# Shaping a minibinder against a Streptomyces cupin

A tryptophan, flanked by leucine and glutamate on a β-strand, marks the binding site on this cupin domain-containing protein from an unclassified Streptomyces. Our starting point is an 89-residue minibinder. All structures and binding effects described here come from computer prediction, not from experiment.

Target sequence: MWWDVIHAGQEPPRMRVNRARFSPGARTNWHSYVLGQALYVVSGVALIGTRGGTICEDHPSETVTCPPEEEHWHGATPDRFMEHLALWEGTGDGSTETTWAVPVTDDQYNSPRTRDLPRTTP

Starting binder: QSEYEFDIEEVARRLGMSVEELLAIIFRAMRELIEEVKEAYGEKVSPMARLKRAYAERDKNGNLVLVLIAEVRGREYPIVIPISSSSSQ

In silico complex, binder last:
């Protein structure tokens, strides 16, 4: 996985934009964004996992927003490269924007996939 | 090629704003929709949302609007955002 900073606004609305490219099977650690994160897929298919245990797919021309403070991970499918823009908002007060947690296990990564967005009920 | 149309640039141009300002409007609108749906379903965990389309158009009065087609919990929600711009004529 590698990435480039595309934009990092310093004044409100303080939007951040990175471009990231994932090798087949590559994925992030579990993480959350204080103000949420949107993922716009440029090519390939992004897998997005939540603590609910299902994995949803994000496809080119669609954007999935991961809500504020909810943990998720994302990455490429096992068979293709994936490239996405990641968008989030800066807090503006020096506080943490992103919290990074543990690696995603192979069992978590290989959970069943669906086009549908994960349910969020406990 | 760069024909992976990130319509966001064209939409921003049509609305007369920077890409950053447009992204902020969209991003905040999606968060608001998420909270509204979470509240309507009485859930403690915020749902994810999918933006399916975003485009500029004019309303019946000729004012520019941003239209978002979003999905949350399997339902589509159109969001129409009035854009304040100087009307030419």
């Amino acid at each position: 996985m590698w990435w480039d900073v595309i934009h990092a606004g310093q004044e409100p609305p303080r939007m951040r934009v990175n471009r990231a490219r994932f090798s087949p099977g590559a994925r992030t650690n579990w993480h959350s964004y204080v103000l949420g994160q949107a993922l716009y897929v440029v090519s390939g298919v992004a897998l997005i996992g939540t603590r609910g245990g299902t994995i949803c797919e994000d496809h080119p021309s669609e954007t999935v927003t991961c809500p504020p403070e909810e943990e998720h991970w994302h990455g490429a499918t096992p068979d293709r490269f994936m490239e996405h823009l990641a968008l989030w908002e800066g807090t503006g007060d020096g506080s943490t924007e992103t919290t990074w947690a543990v690696p995603v296990t192979d069992d978590q990564y290989n959970s069943p996939r669906t086009r549908d967005l994960p349910r969020t009920t406990p | 090629q760069s024909e992976y149309e990130f319509d966001i640039e064209e939409v921003a141009r049509r609305l007369g704003m920077s890409v950053e300002e447009l992204l902020a409007i969209i991003f905040r609108a999606m968060r608001e929709l998420i909270e509204e749906v979470k509240e309507a379903y009485g859930e403690k965990v915020s749902p994810m949302a999918r933006l399916k389309r975003a485009y500029a158009e004019r309303d019946k009065n000729g004012n520019l609007v941003l239209v978002l087609i979003a999905e949350v919990r399997g339902r589509e929600y159109p969001i129409v955002i009035p854009i304040s711009s100087s009307s030419s004529q």

The binder lays its second helix across the target's sheet, with binder F27 against target W88. Binder A49 and L51 pair through their backbones with target T65 and T63, while a binder loop meets the target's C-terminal tail. Each design mutates the best binder so far, called the reference.

## 1. P47N and R50L

Computed binding goes down sharply. On the binder's first strand, R50 hydrogen-bonds to the backbone of target E57 and R115 and forms a salt bridge with target E62. Leucine can do neither, and the binder shifts. That loss is a plausible cause, although replacing the rigid loop proline may also contribute.

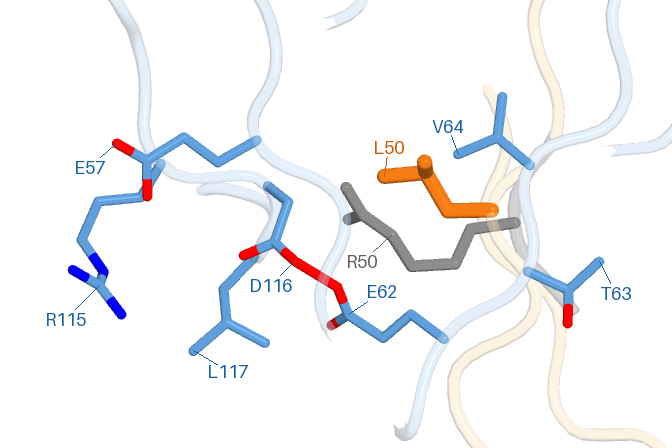
R50L beside target E57, E62 and R115, with the old side chain gray, the new one orange and target residues blue. In every panel, a dashed line is a polar contact in that particular model; only those that persist from model to model count as bonds in the text.

## 2. E20Y and M48K

Computed binding holds steady. Tyrosine on the second helix trades glutamate's hydrogen bonds for contact with target I6, H7 and V17. In the loop, lysine gives up methionine's contacts with target I48, P67 and P118 but bonds to target T50 and E70. Gains and losses may cancel.

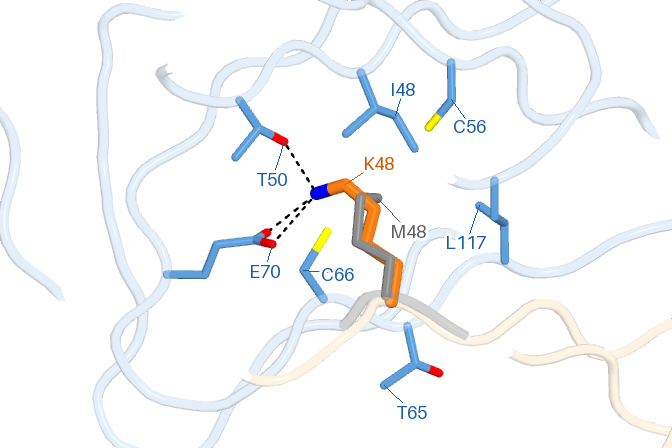
M48K among target I48, T50, C56, E70 and L117.

## 3. V45L and K52Y

The modelled interface is about as good as before. Loop residue V45 rests against target E70, T120 and P122, whereas leucine only grazes E70, so these contacts seem dispensable here. Strand position 52 hardly reaches the target with either side chain.

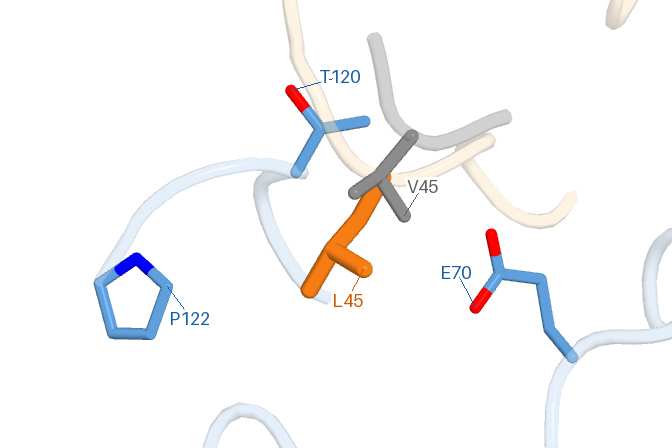
V45L near target E70, T120 and P122.

## 4. F6L and V45Y

This pair leaves computed binding essentially unchanged. Tyrosine keeps valine's contacts with target E70 and P122 and exchanges T120 for T121, while binder L6 stays peripheral. Binder R50 loses its salt bridge to target E62, suggesting that this bridge is not essential.

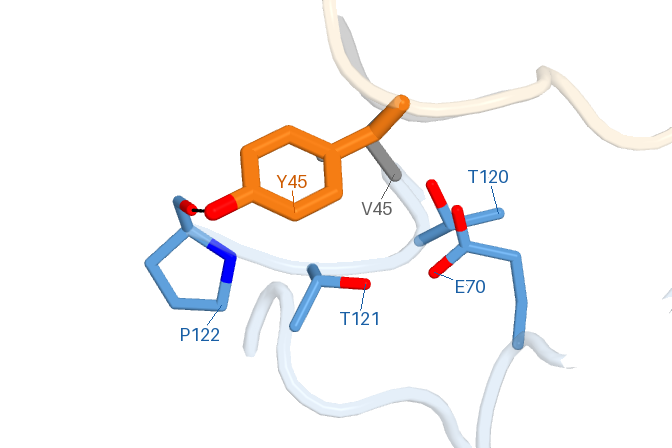
V45Y with target E70, T120, T121 and P122.

## 5. R28E and E71A

These mutations are predicted to weaken binding. On the second helix, R28 touches target P13 and forms a salt bridge with target E89; glutamate instead puts two negative charges together. Repulsion is the likelier explanation, since strand position 71 only brushes target L117 before and after.

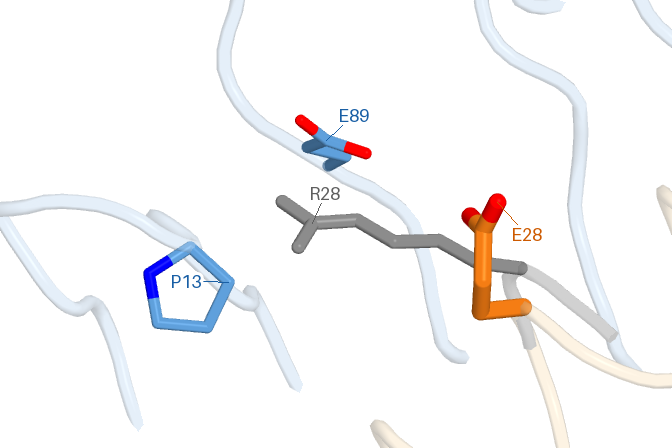
R28E beside target P13 and E89.

## 6. I8L and V19L

Computed binding goes up. Neither original residue, on the first and second helices respectively, has lasting target contact, but both leucines reach target Y40. The binder settles into a new position, bringing its L23 against Y40 and its F27 and M30 against target T65, while its E20 leaves target H7 and P13. Burying the aromatic ring among hydrophobic side chains probably helps. This design becomes the reference.

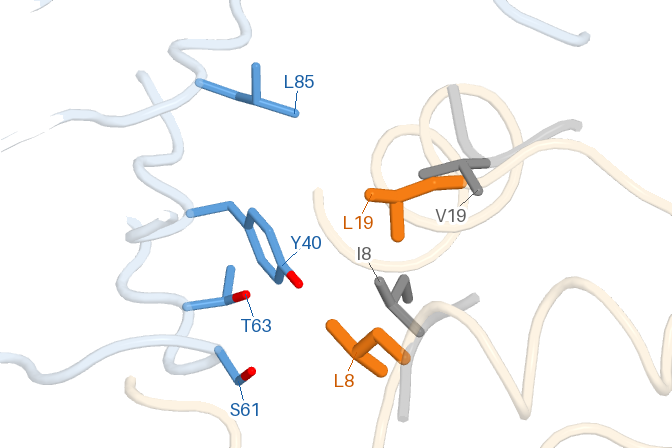
I8L and V19L around target Y40, with the old binder superimposed on the new pose.

## 7. E20M and I25K

The modelled interface deteriorates. Methionine keeps glutamate's contact with target V17 and adds H7, while helix position 25 stays clear of the target. Binder L23 and F27 lose target Y40 and T65, respectively, but the mutated residues' own contacts do not explain the decline.

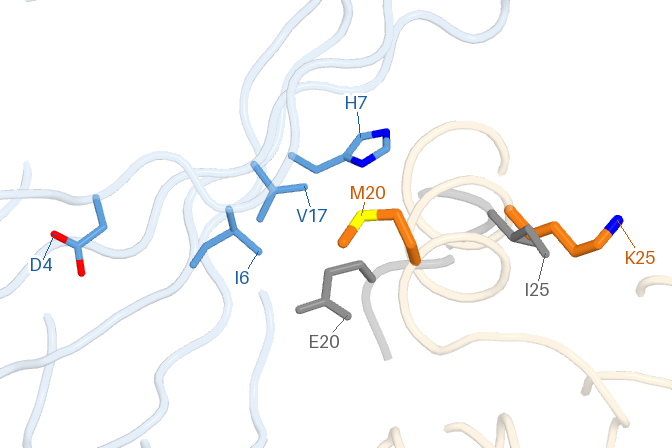
E20M and I25K, shown with target H7 and V17.

## 8. L33E and G74L

Here computed binding falls steeply. Helix position 33 makes no sustained target contact in either form, and loop position 74 goes from skimming target R119 to touching D116. The cause may lie within the binder: glutamate could disturb hydrophobic packing, or the loop could need glycine's flexibility.

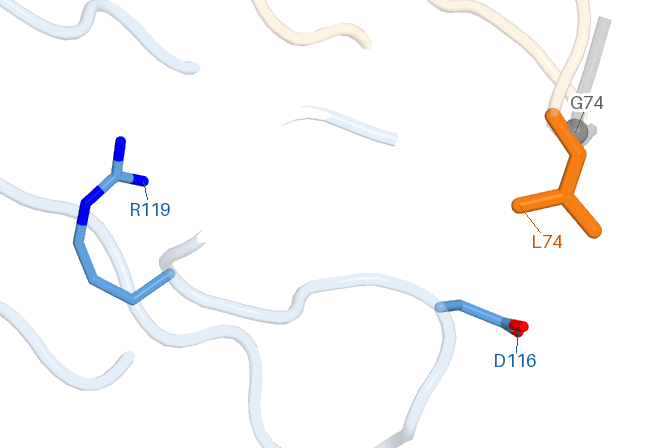
G74L near target D116 and R119.

## 9. E43L and R73M

The modelled interface improves. Both original loop residues hydrogen-bond to target T120. Their replacements lie along the tail, leucine against target T121 and P122, methionine against R119 and T120. Binder K44 also reaches target P122, and binder V45 gains a backbone hydrogen bond to T120. Nonpolar side chains appear to suit the tail's proline ring and threonine methyl groups. Both mutations enter the reference.

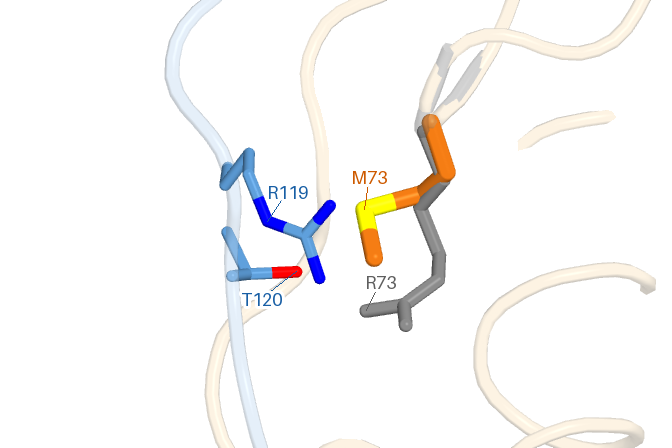
R73M alongside target R119 and T120.

## 10. I34L and L43A

Computed binding goes down. At helix position 34, leucine preserves isoleucine's contacts with target T65 and P67. Alanine at 43, however, no longer reaches target T121 and P122, and binder V45 loses its hold on target T120. A looser grip on the tail is the probable cost.

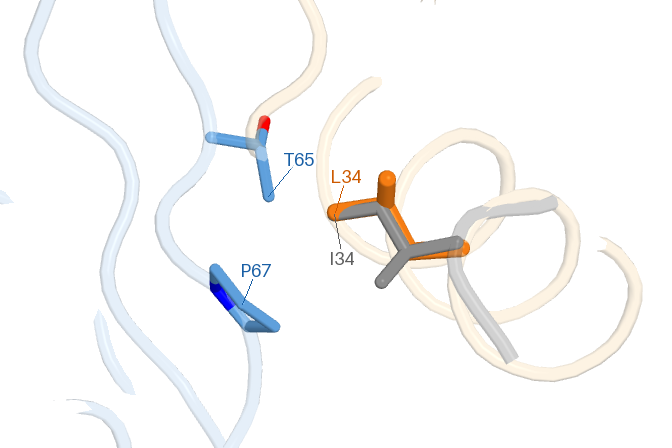
I34L against target T65 and P67.

## 11. F27I and A49V

The pair is predicted to weaken binding greatly. The F27 ring spans target M15, G36, Q37, A38, T65 and W88; the smaller isoleucine makes only glancing contacts, and the binder moves. Valine retains the backbone pairing with target T65 and adds side-chain contact. Losing the ring looks costly, but its effect cannot be separated from valine's.

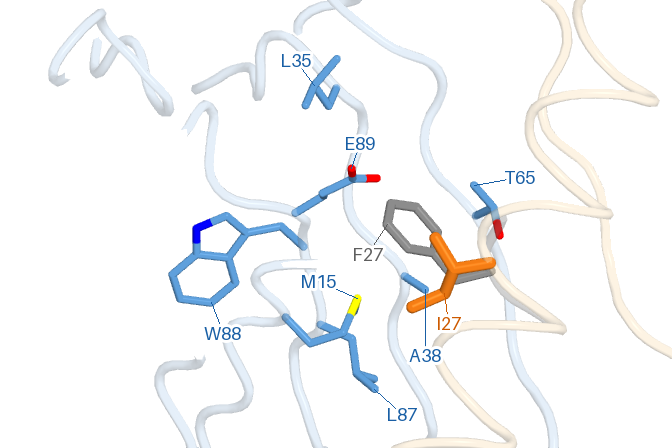
F27I among target M15, A38, T65, L87 and W88.

## 12. L23I and I83L

The modelled interface worsens. L23, on the second helix, bridges target Y40 and L87, whereas isoleucine reaches only L87. Binder F27 and M30 also slip off target T65. With loop position 83 away from the interface, isoleucine's branching near the backbone is the more likely problem.

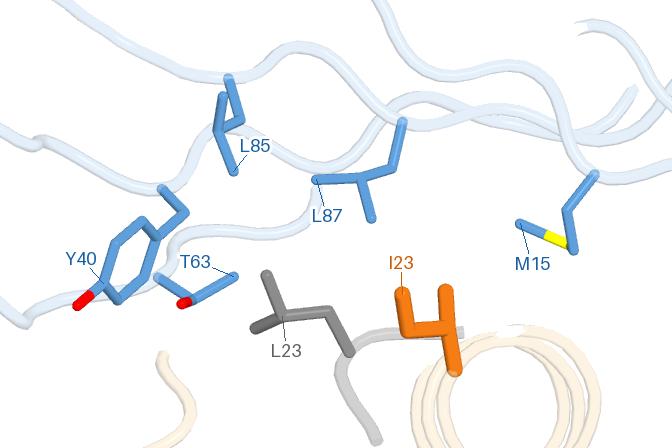
L23I with target Y40 and L87.

## 13. V45Q and P47W

Computed binding drops. Glutamine touches target P122 but loses valine's contacts with E70 and T120, including the backbone hydrogen bond. Tryptophan reaches target R119, where proline only skirted P67 and T120. Binder L43 and K44 come off the tail, suggesting an unfavorable rearrangement of the loop.

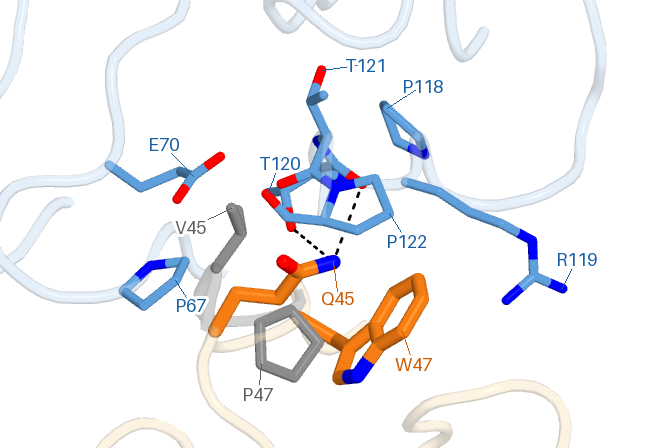
V45Q and P47W near target E70, R119, T120 and P122.

## 14. E20R and R50K

Computed binding shows no clear change, so the reference stays. Arginine at 20 touches target V17, as glutamate does. Lysine at 50 preserves the hydrogen bonds to the backbone of target E57 and R115 and forms a salt bridge with E62. Unlike leucine, it offers a long, positively charged donor, which may be what this position needs.

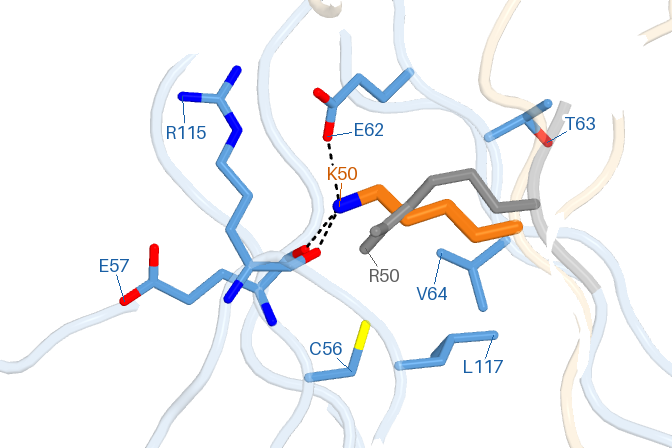
R50K beside target E57, E62 and R115.

## 15. E20V and A24F

These helix mutations are predicted to strengthen binding. Valine keeps target V17 and adds M15. Alanine at 24 touches only target M15, but phenylalanine extends to P13, L87 and E89 as well, while binder F27 relinquishes M15. Fuller coverage of this largely nonpolar patch probably explains the gain. Both mutations are carried forward.

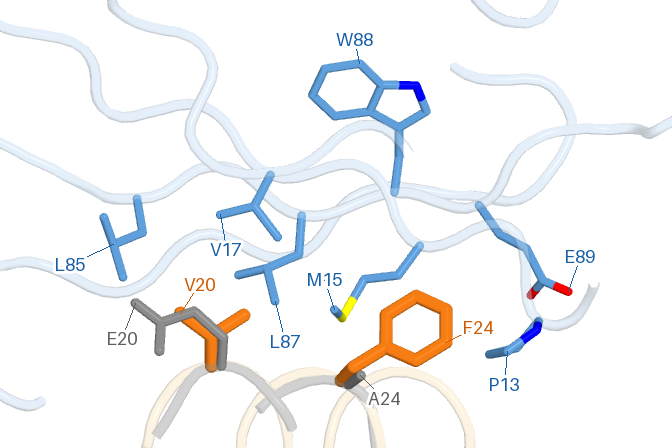
A24F and E20V over target P13, M15, V17, L87 and E89.

## 16. M30Y and A49I

The modelled interface deteriorates markedly. Tyrosine keeps the helix's contact with target T65 and adds a hydrogen bond to T63, and isoleucine maintains the strand pairing. Yet binder V20, F27 and R28 lose their links to target V17, T65 and E89, respectively. Extra bulk between helix and strand may displace the helix, although neither mutation is tested alone.

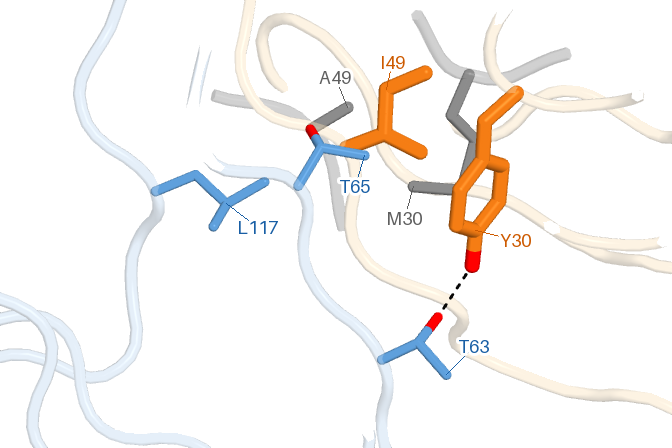
A49I and M30Y near target T63 and T65.

## What the target asks of a binder

Design 15 is the best overall, with a confidently modelled interface and computed binding far above that of the start. It carries I8L, V19L, E20V, A24F, E43L and R73M.

Final binder: QSEYEFDLEEVARRLGMSLVELLFIIFRAMRELIEEVKEAYGLKVSPMARLKRAYAERDKNGNLVLVLIAEVMGREYPIVIPISSSSSQ

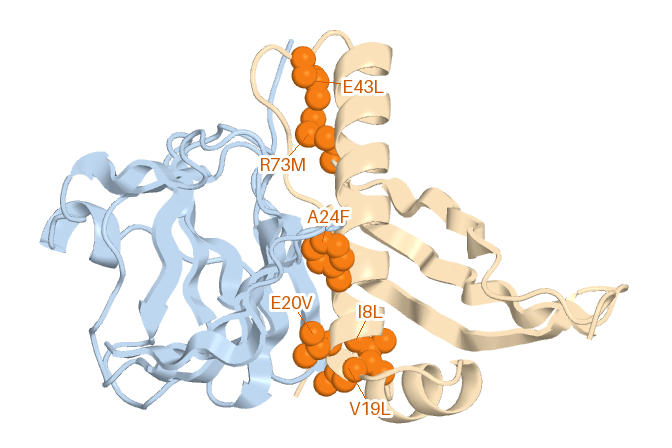
The final complex, with the target pale blue, the binder pale orange and the mutated side chains as orange spheres.

The predictions favor a hydrophobic helical face over the target's sheet. Binder leucines 8, 19 and 23 surround target Y40, V20 and F24 cover target M15, and the F27 ring lies against target W88. At the edge, binder R28 and R31 complement the negative charge of target E89.

Along the paired strand, they favor a small alanine at binder position 49 and arginine or lysine at 50, able to reach the target's backbone. The target's tail appears to prefer sizeable nonpolar residues at binder positions 43 and 73.

Changes to avoid include a negative charge at binder position 28, loss of the ring at 27, shortening 43, β-branching at 23 or 49, and replacing P47. Even binder residues with little target contact, such as L33 and G74, deserve care. Because every mutation comes paired with another, these remain inferred preferences of the modelled complex.